Designing a minibinder against the flagellar protein FlbD

The site on FlbD, a flagellar protein from Actinomycetota, posed a problem of mixed chemistry. Its helix carried valines, alanines and a leucine among polar and charged residues, with a strand alongside. A binder had to cover the greasy patches without burying polar groups that lacked a partner. All structures and binding effects described here were predicted by computation, and none was measured.

Target sequence: MIIVHRLKGEQFFLNADLVESVESTPDTVVTLVDGRRMVVSDTPQEIAQRVVEFRAAILVSASQLRDEHGGSVVSLRPDDGFAP

Starting sequence of the 94-residue minibinder: SSPNRTRLRLRLVITDDDILRIIFDVENESYESEFKVDIPLSELSPSIRERIRELLREDDSGTKEEDIEGDNEWDALNEAFRVLERLLFGDDDQ

Modelled complex:
Amino acid sequence: MIIVHRLKGEQFFLNADLVESVESTPDTVVTLVDGRRMVVSDTPQEIAQRVVEFRAAILVSASQLRDEHGGSVVSLRPDDGFAP
Amino acid sequence: SSPNRTRLRLRLVITDDDILRIIFDVENESYESEFKVDIPLSELSPSIRERIRELLREDDSGTKEEDIEGDNEWDALNEAFRVLERLLFGDDDQ
Repeated sequence: MIIVHRLKGEQFFLNADLVESVESTPDTVVTLVDGRRMVVSDTPQEIAQRVVEFRAAILVSASQLRDEHGGSVVSLRPDDGFAP
Repeated sequence: SSPNRTRLRLRLVITDDDILRIIFDVENESYESEFKVDIPLSELSPSIRERIRELLREDDSGTKEEDIEGDNEWDALNEAFRVLERLLFGDDDQ
């Protein structure tokens, strides 16, 4: 979720995964994948930057969780003592 | 002439202050824009820090670059993050 602002300045939470397009003419119009449209005061570049920052924060968290779990993907079966 | 193809160049570099800088250069026929995020390496796990240093050693310029295409800016950014995940985490089979 990222924060965007309505024209009056109120905050609104936007799910970046649902965004289909962002256009500026001259107000910014966000079109969602379900066809809903909303007008915001943020620029398309401000919205994109917030999405980039949000997704980068997820990568940081994922790196820490991965090391806590020891990267178990590589420890499947080194020897197959029961394989036919 | 259709301006619907979008190109994105993903660049990774470590600054002198041990910050991973991730740069997204986006362009199509109509415009160019740049987005970037800085992540202190201290916020990343030790294994991911080593992975990043390894990726940057593979390139003589000291940066890692990837070229991405998308139908629009949002599609290209989403794909850029998928590529970034593969580079950092090795694209494992979770």

In the starting model, binder strand residues F35, V37 and I39 lay along the target helix from Q45 to V60. Binder S45 and S47 hydrogen-bonded to target D67, while the binder's second helix presented W74, F81, L84 and F89. Every mutation below was in the binder.

Trial 1 made E43A, F81Y, L84F and F89Y. Benchmarked against the starting design, the variant ranked lower for predicted binding. Binder A43 kept the backbone hydrogen bond to target Q64, and F84 still met target L59. However, Y81 lost target V52, and Y89 gave up target A62 and a backbone bond to R66 while bonding to the backbone of L59 and S63. The added hydroxyls may have displaced well-seated rings.

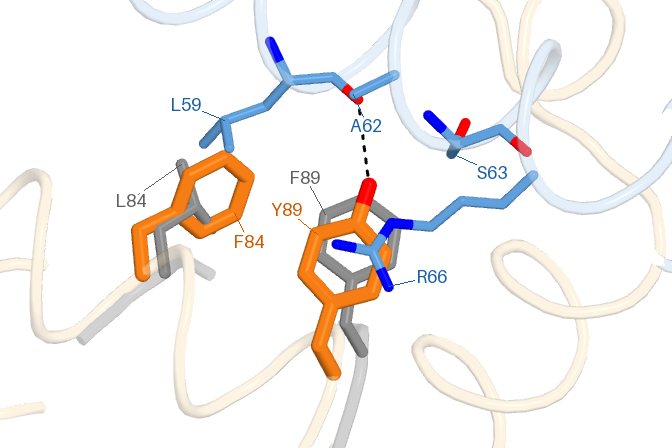
F89Y and L84F near target L59, A62, S63 and R66, with old side chains gray, new ones orange and target residues blue. Dashes in these pictures mark polar contacts in a single prediction; the discussion ignores those that don't recur across predictions.

Trial 2 introduced F24H, L44R and F81D, and what we saw was far looser predicted binding. The complex could not be modelled reliably. The original side chains had covered target V52, L59 and V60, where polar or charged replacements would plausibly pay to shed water and gain little in return.

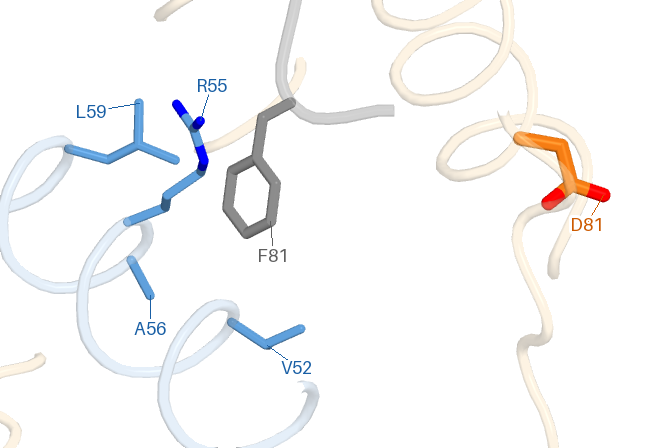
F81D near target V52, R55, A56 and L59, with the variant laid onto the earlier pose.

With P46R, E73L and W74V in trial 3, the binder was predicted to rank above the starting design. Binder E73 had only grazed target A48, whereas L73 rested against both P44 and A48, a nonpolar patch better suited to leucine. Binder V74 gave up tryptophan's contacts with target I47, A48 and V51 but reached E20 and S21, and binder L77 settled against target A48 and V52. The backbone of binder R46 bonded to target D67. All three mutations were carried forward, their separate contributions unknown.

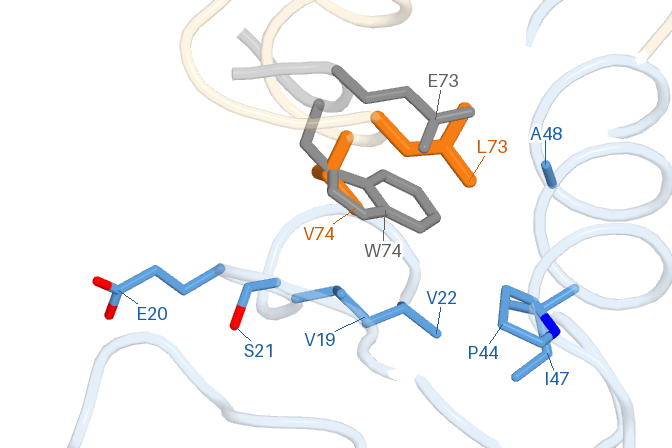
W74V and E73L near target V19, E20, S21, V22, P44 and A48.

What I39V, E43S and F81P produced in trial 4 was much weaker predicted binding. No dependable binding arrangement emerged. Proline was the natural suspect, since it removed the ring covering target V52, R55 and L59 and lacks the backbone NH that a helix needs.

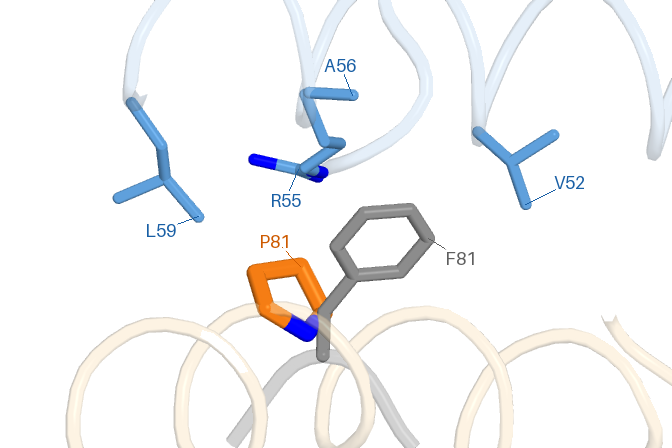
F81P near target V52, R55, A56 and L59.

Trial 5 made F35Q, I39A and E85D. Set against the best design so far, it ranked about equally for predicted binding and was not kept. Binder Q35 traded target Q45 for V52, and A39 nearly let go of target V60. Binder Y31 and S33 moved against target Q45, perhaps offsetting those losses.

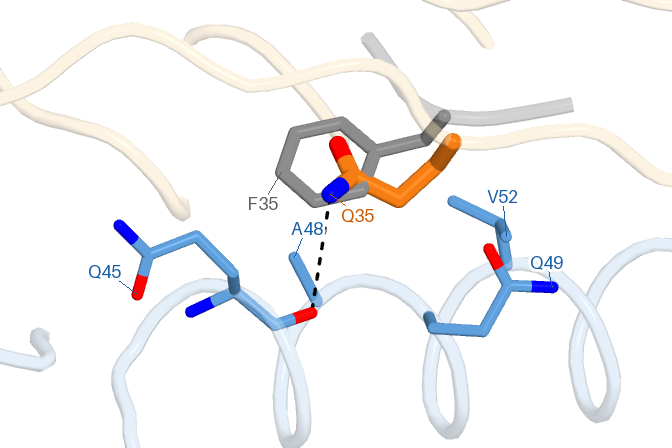
F35Q near target Q45, A48, Q49 and V52.

When trial 6 introduced S45R, N72L and E85Q, we saw looser modelled binding. Binder R45 formed a salt bridge with target D67, but serine's hydrogen bonds to target S63 disappeared and the binder shifted. Neither binder L72 nor Q85 held a lasting contact. An exposed salt bridge competes with water and may have been a poor exchange for a compact hydrogen-bond network.

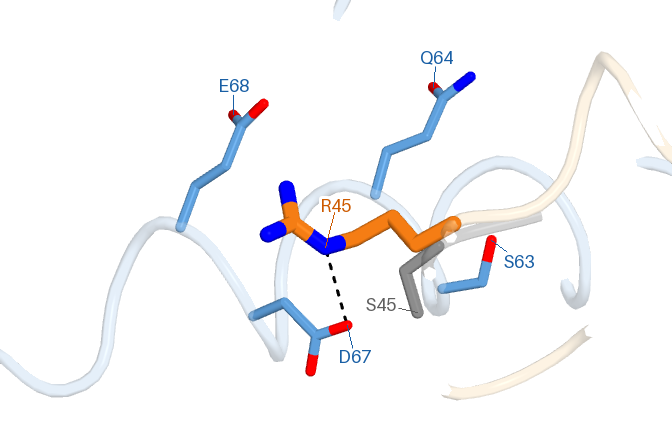
S45R near target S63, Q64, D67 and E68.

With I48F, N72D and L77I in trial 7, the binder fell below the best design so far in predicted binding. Binder F48 kept target S63 but lost R66, and I77 retained target A48 and V52. Binder D72 touched target S21, while V74 lost target E20 and S21. An aspartate near that glutamate could have been repelled, though this remained an inference.

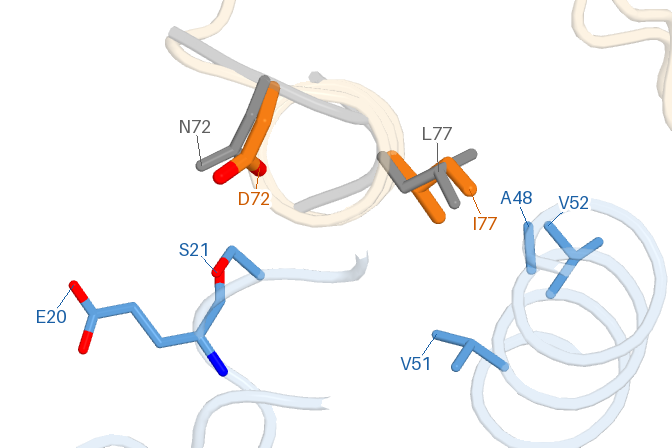
L77I and N72D near target E20, S21, A48 and V52.

What S45T and Q94I produced in trial 8 was essentially unaltered predicted binding, and neither was kept. Threonine preserved a hydroxyl and the hydrogen bond to target D67, touching S63 and Q64 although the bonds to S63 went. Binder I94 found no steady partner. A small hydroxyl side chain seemed adequate at binder position 45.

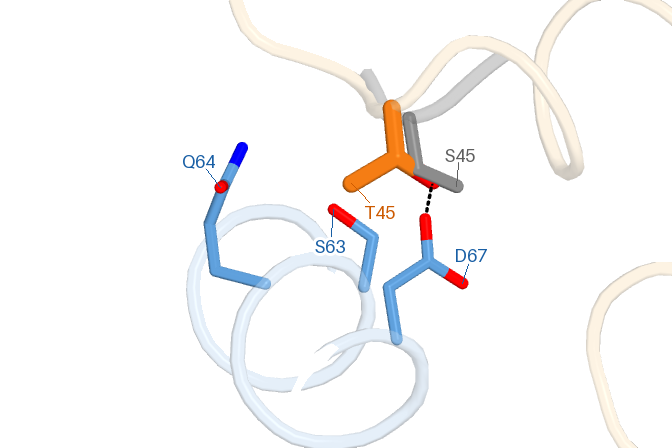
S45T near target S63, Q64 and D67.

Trial 9 made S47N and F81I. Compared with the best design so far, the variant ranked lower for computed binding. Binder N47 lost serine's hydrogen bond to target D67, and I81 kept only target R55, releasing V52 and L59. Isoleucine is hydrophobic but apparently lacked the reach of the flat ring. Either loss could have mattered.

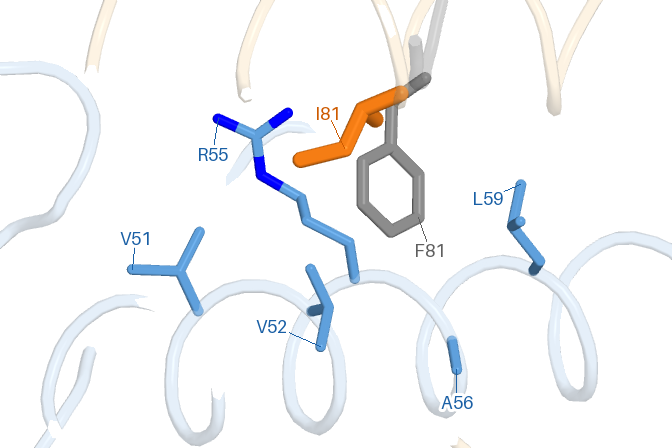
F81I near target V52, R55 and L59.

On introducing I39Q, N78H, F81L and E85M in trial 10, we saw far looser predicted binding. The model gave no trustworthy placement from which to read new contacts. The mutations put a polar amide by target V60 and replaced both binder residues that had engaged target R55, so several causes were possible.

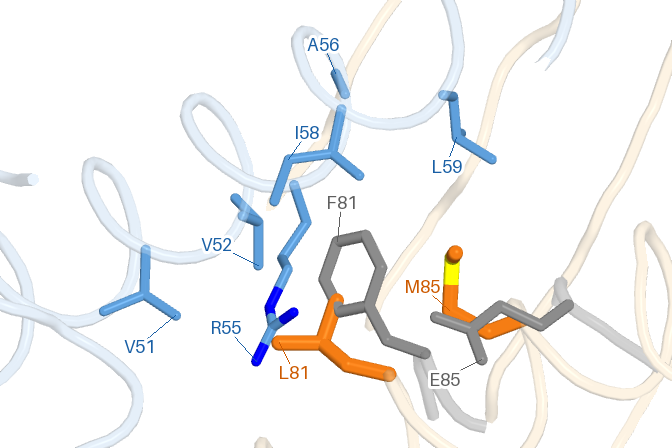
F81L and E85M near target V52, R55, A56 and L59.

With L44Y, V74S, N78Q and F89A in trial 11, the binder was predicted to rank far below the best design so far. Binder Y44 still met target V60. Binder S74 bonded to the backbone of target V19 but no longer covered the stretch from V19 to V22. Binder Q78 lost the hydrogen bond to target R55, and A89 left target A62 and S63 uncovered. One new polar bond probably could not repay so much lost contact.

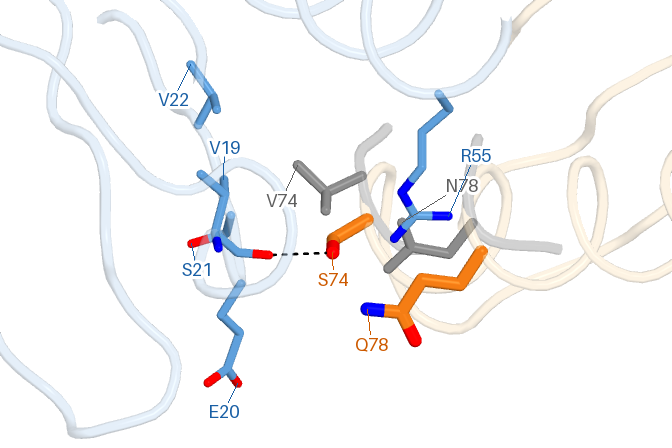
V74S and N78Q near target V19, E20, S21, V22 and R55.

What Y31T, L44S, L73K and F89G produced in trial 12 was weaker modelled binding. The binder shifted, its S44 leaving target V60 to bond with E68. Binder T31 and K73 had no stable partners, and G89 held only a backbone bond to target R66. Fresh contacts along the binder's strand apparently did not make up for the missing hydrophobic side chains.

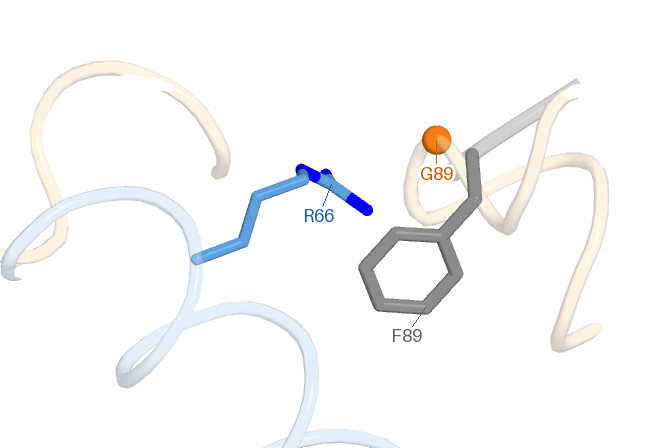
F89G near target R66, with the old binder laid onto the new pose.

Trial 13 made K36E, I39T and E85M. Benchmarked against the best design so far, it ranked much lower for predicted binding. Binder E36 kept the backbone bond to target Q49, T39 only brushed target V60, and M85 met target L59. The binder shifted, and its F81 lost that leucine, so methionine may have competed with the ring. Reduced V60 contact was not a sufficient explanation, since trial 5 had tolerated it.

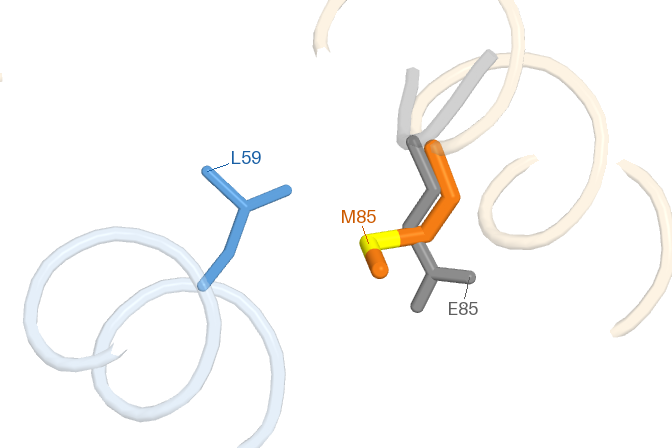
E85M beside target L59.

Once trial 14 introduced L44I and L77N, we saw looser predicted binding. Binder I44 left target V60, suggesting that even an isomer of leucine could have the wrong shape here. Binder N77 replaced nonpolar contact with target A48 and V52 by a hydrogen bond to the A48 backbone, plausibly a poor trade on a greasy surface.

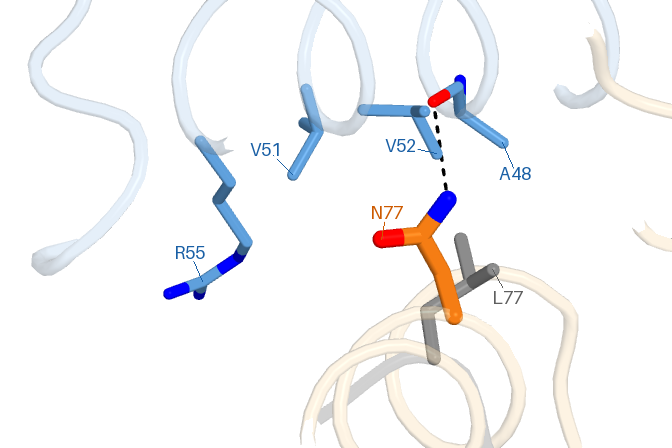
L77N near target A48, V51, V52 and R55.

With F35L and I48V in trial 15, the binder was predicted to rank above the best design so far, and both were carried forward. Binder L35 kept target A48 and Q49 and exchanged Q45 for V52, while binder Y31 reached target P44. Glutamine had made the same exchange in trial 5, but leucine may have matched the valine better. Binder V48 drew back from target S63 and R66, and binder S45 and R46 lost bonds to target D67, so the contacts only partly explained the gain.

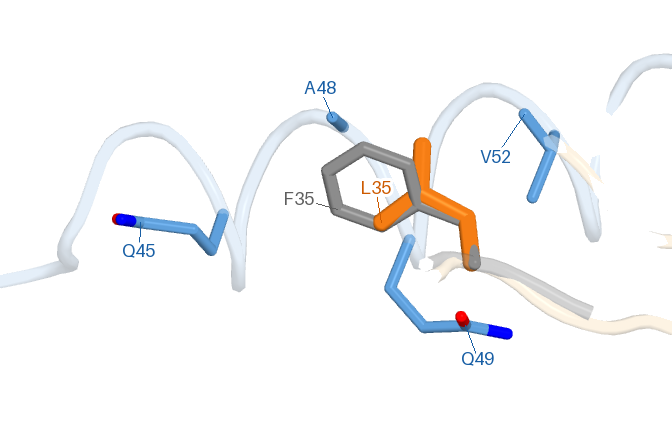
F35L near target Q45, A48, Q49 and V52.

What S33M, R46P and V74M produced in trial 16 was roughly unaltered predicted binding, and the variant was set aside. Binder M33 added target P44 to its Q45 contact, and M74 added target V22 and V51. Binder P46, like the arginine, hardly met target D67. Binder L73 lost target A48, which may have cancelled the benefit of broader coverage.

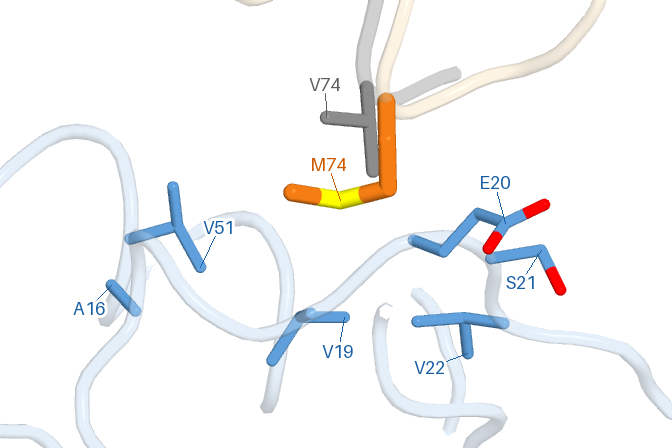
V74M near target V19, E20, S21, V22 and V51.

Trial 17 made S33M, E43K, L73M and V74M. Against the best design so far, it ranked higher for predicted binding, and all four were kept. Binder M33 and M74 repeated their trial 16 contacts, but now M73 held target A48 and reached V22. New hydrogen bonds joined binder Y31 to the backbone of target V22, and the backbones of binder E34 and K43 to target Q45 and Q64. The difference from trial 16 lay in L73M, E43K and the retained R46. Neighboring flexible methionines may have fitted the junction of the target's strand and helix.

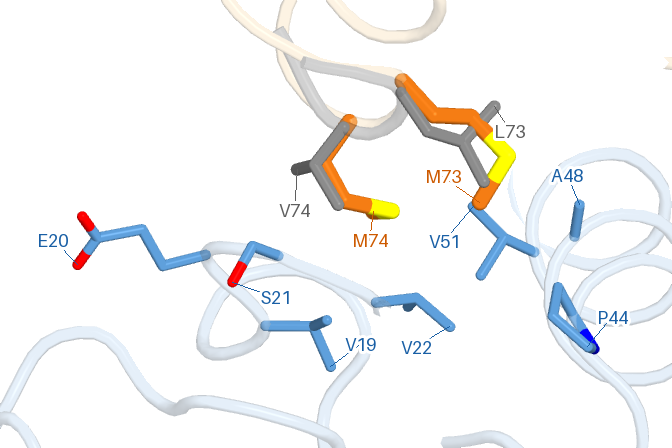
V74M and L73M near target V19, V22, P44, A48 and V51.

When trial 18 introduced Y31R, M33I, M74F and E85D, we saw far looser predicted binding. Binder R31 lost tyrosine's bond to target V22, both it and I33 lost target P44, and D85 withdrew from target L59. Binder F74 left target E20 and S21 for I47 and A48, much as the original tryptophan had sat, and binder M73 lost target V22. A rigid ring may have crowded its neighbors.

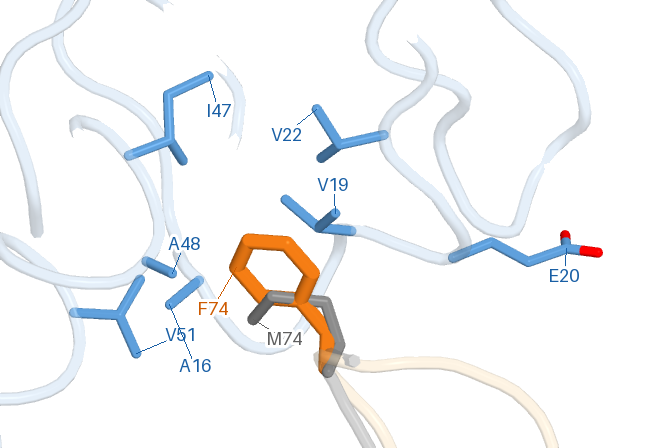
M74F near target V19, E20, V22, I47, A48 and V51.

The best design overall came from trial 17 and ranked far above the start for predicted binding, with a confidently modelled interface. It carried S33M, F35L, E43K, P46R, I48V, E73M and W74M.

Final sequence: SSPNRTRLRLRLVITDDDILRIIFDVENESYEMELKVDIPLSKLSRSVRERIRELLREDDSGTKEEDIEGDNMMDALNEAFRVLERLLFGDDDQ

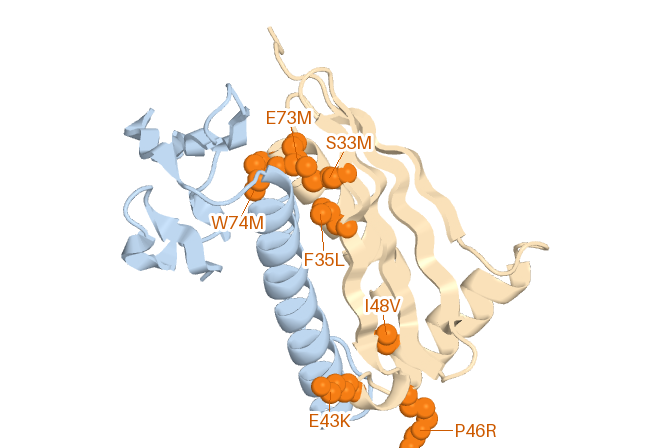
The final complex, with the target pale blue, the binder pale orange and side chains that differ from the start as orange spheres.

The predictions favored continuous nonpolar cover along the target helix, although mutations always came in groups and no single effect was isolated. Binder F24, L35 and V37 covered target V52, I39 and L44 covered target V60, F81 and L84 covered target L59, and F89 lay over target A62, S63 and R66. Every variant replacing binder L44, F81 or F89 ranked lower. Near the target strand and P44, the predictions favored methionines at binder positions 33, 73 and 74 together with Y31. Polar anchors completed the interface: a small hydroxyl at binder position 45, binder N78 facing target R55, and backbone bonds from binder positions 34, 36 and 43. The changes to avoid, by these predictions, were charged or small polar groups on the greasy patches, proline within the second helix, an aromatic ring at binder position 74, and giving up snug nonpolar contact for a lone hydrogen bond.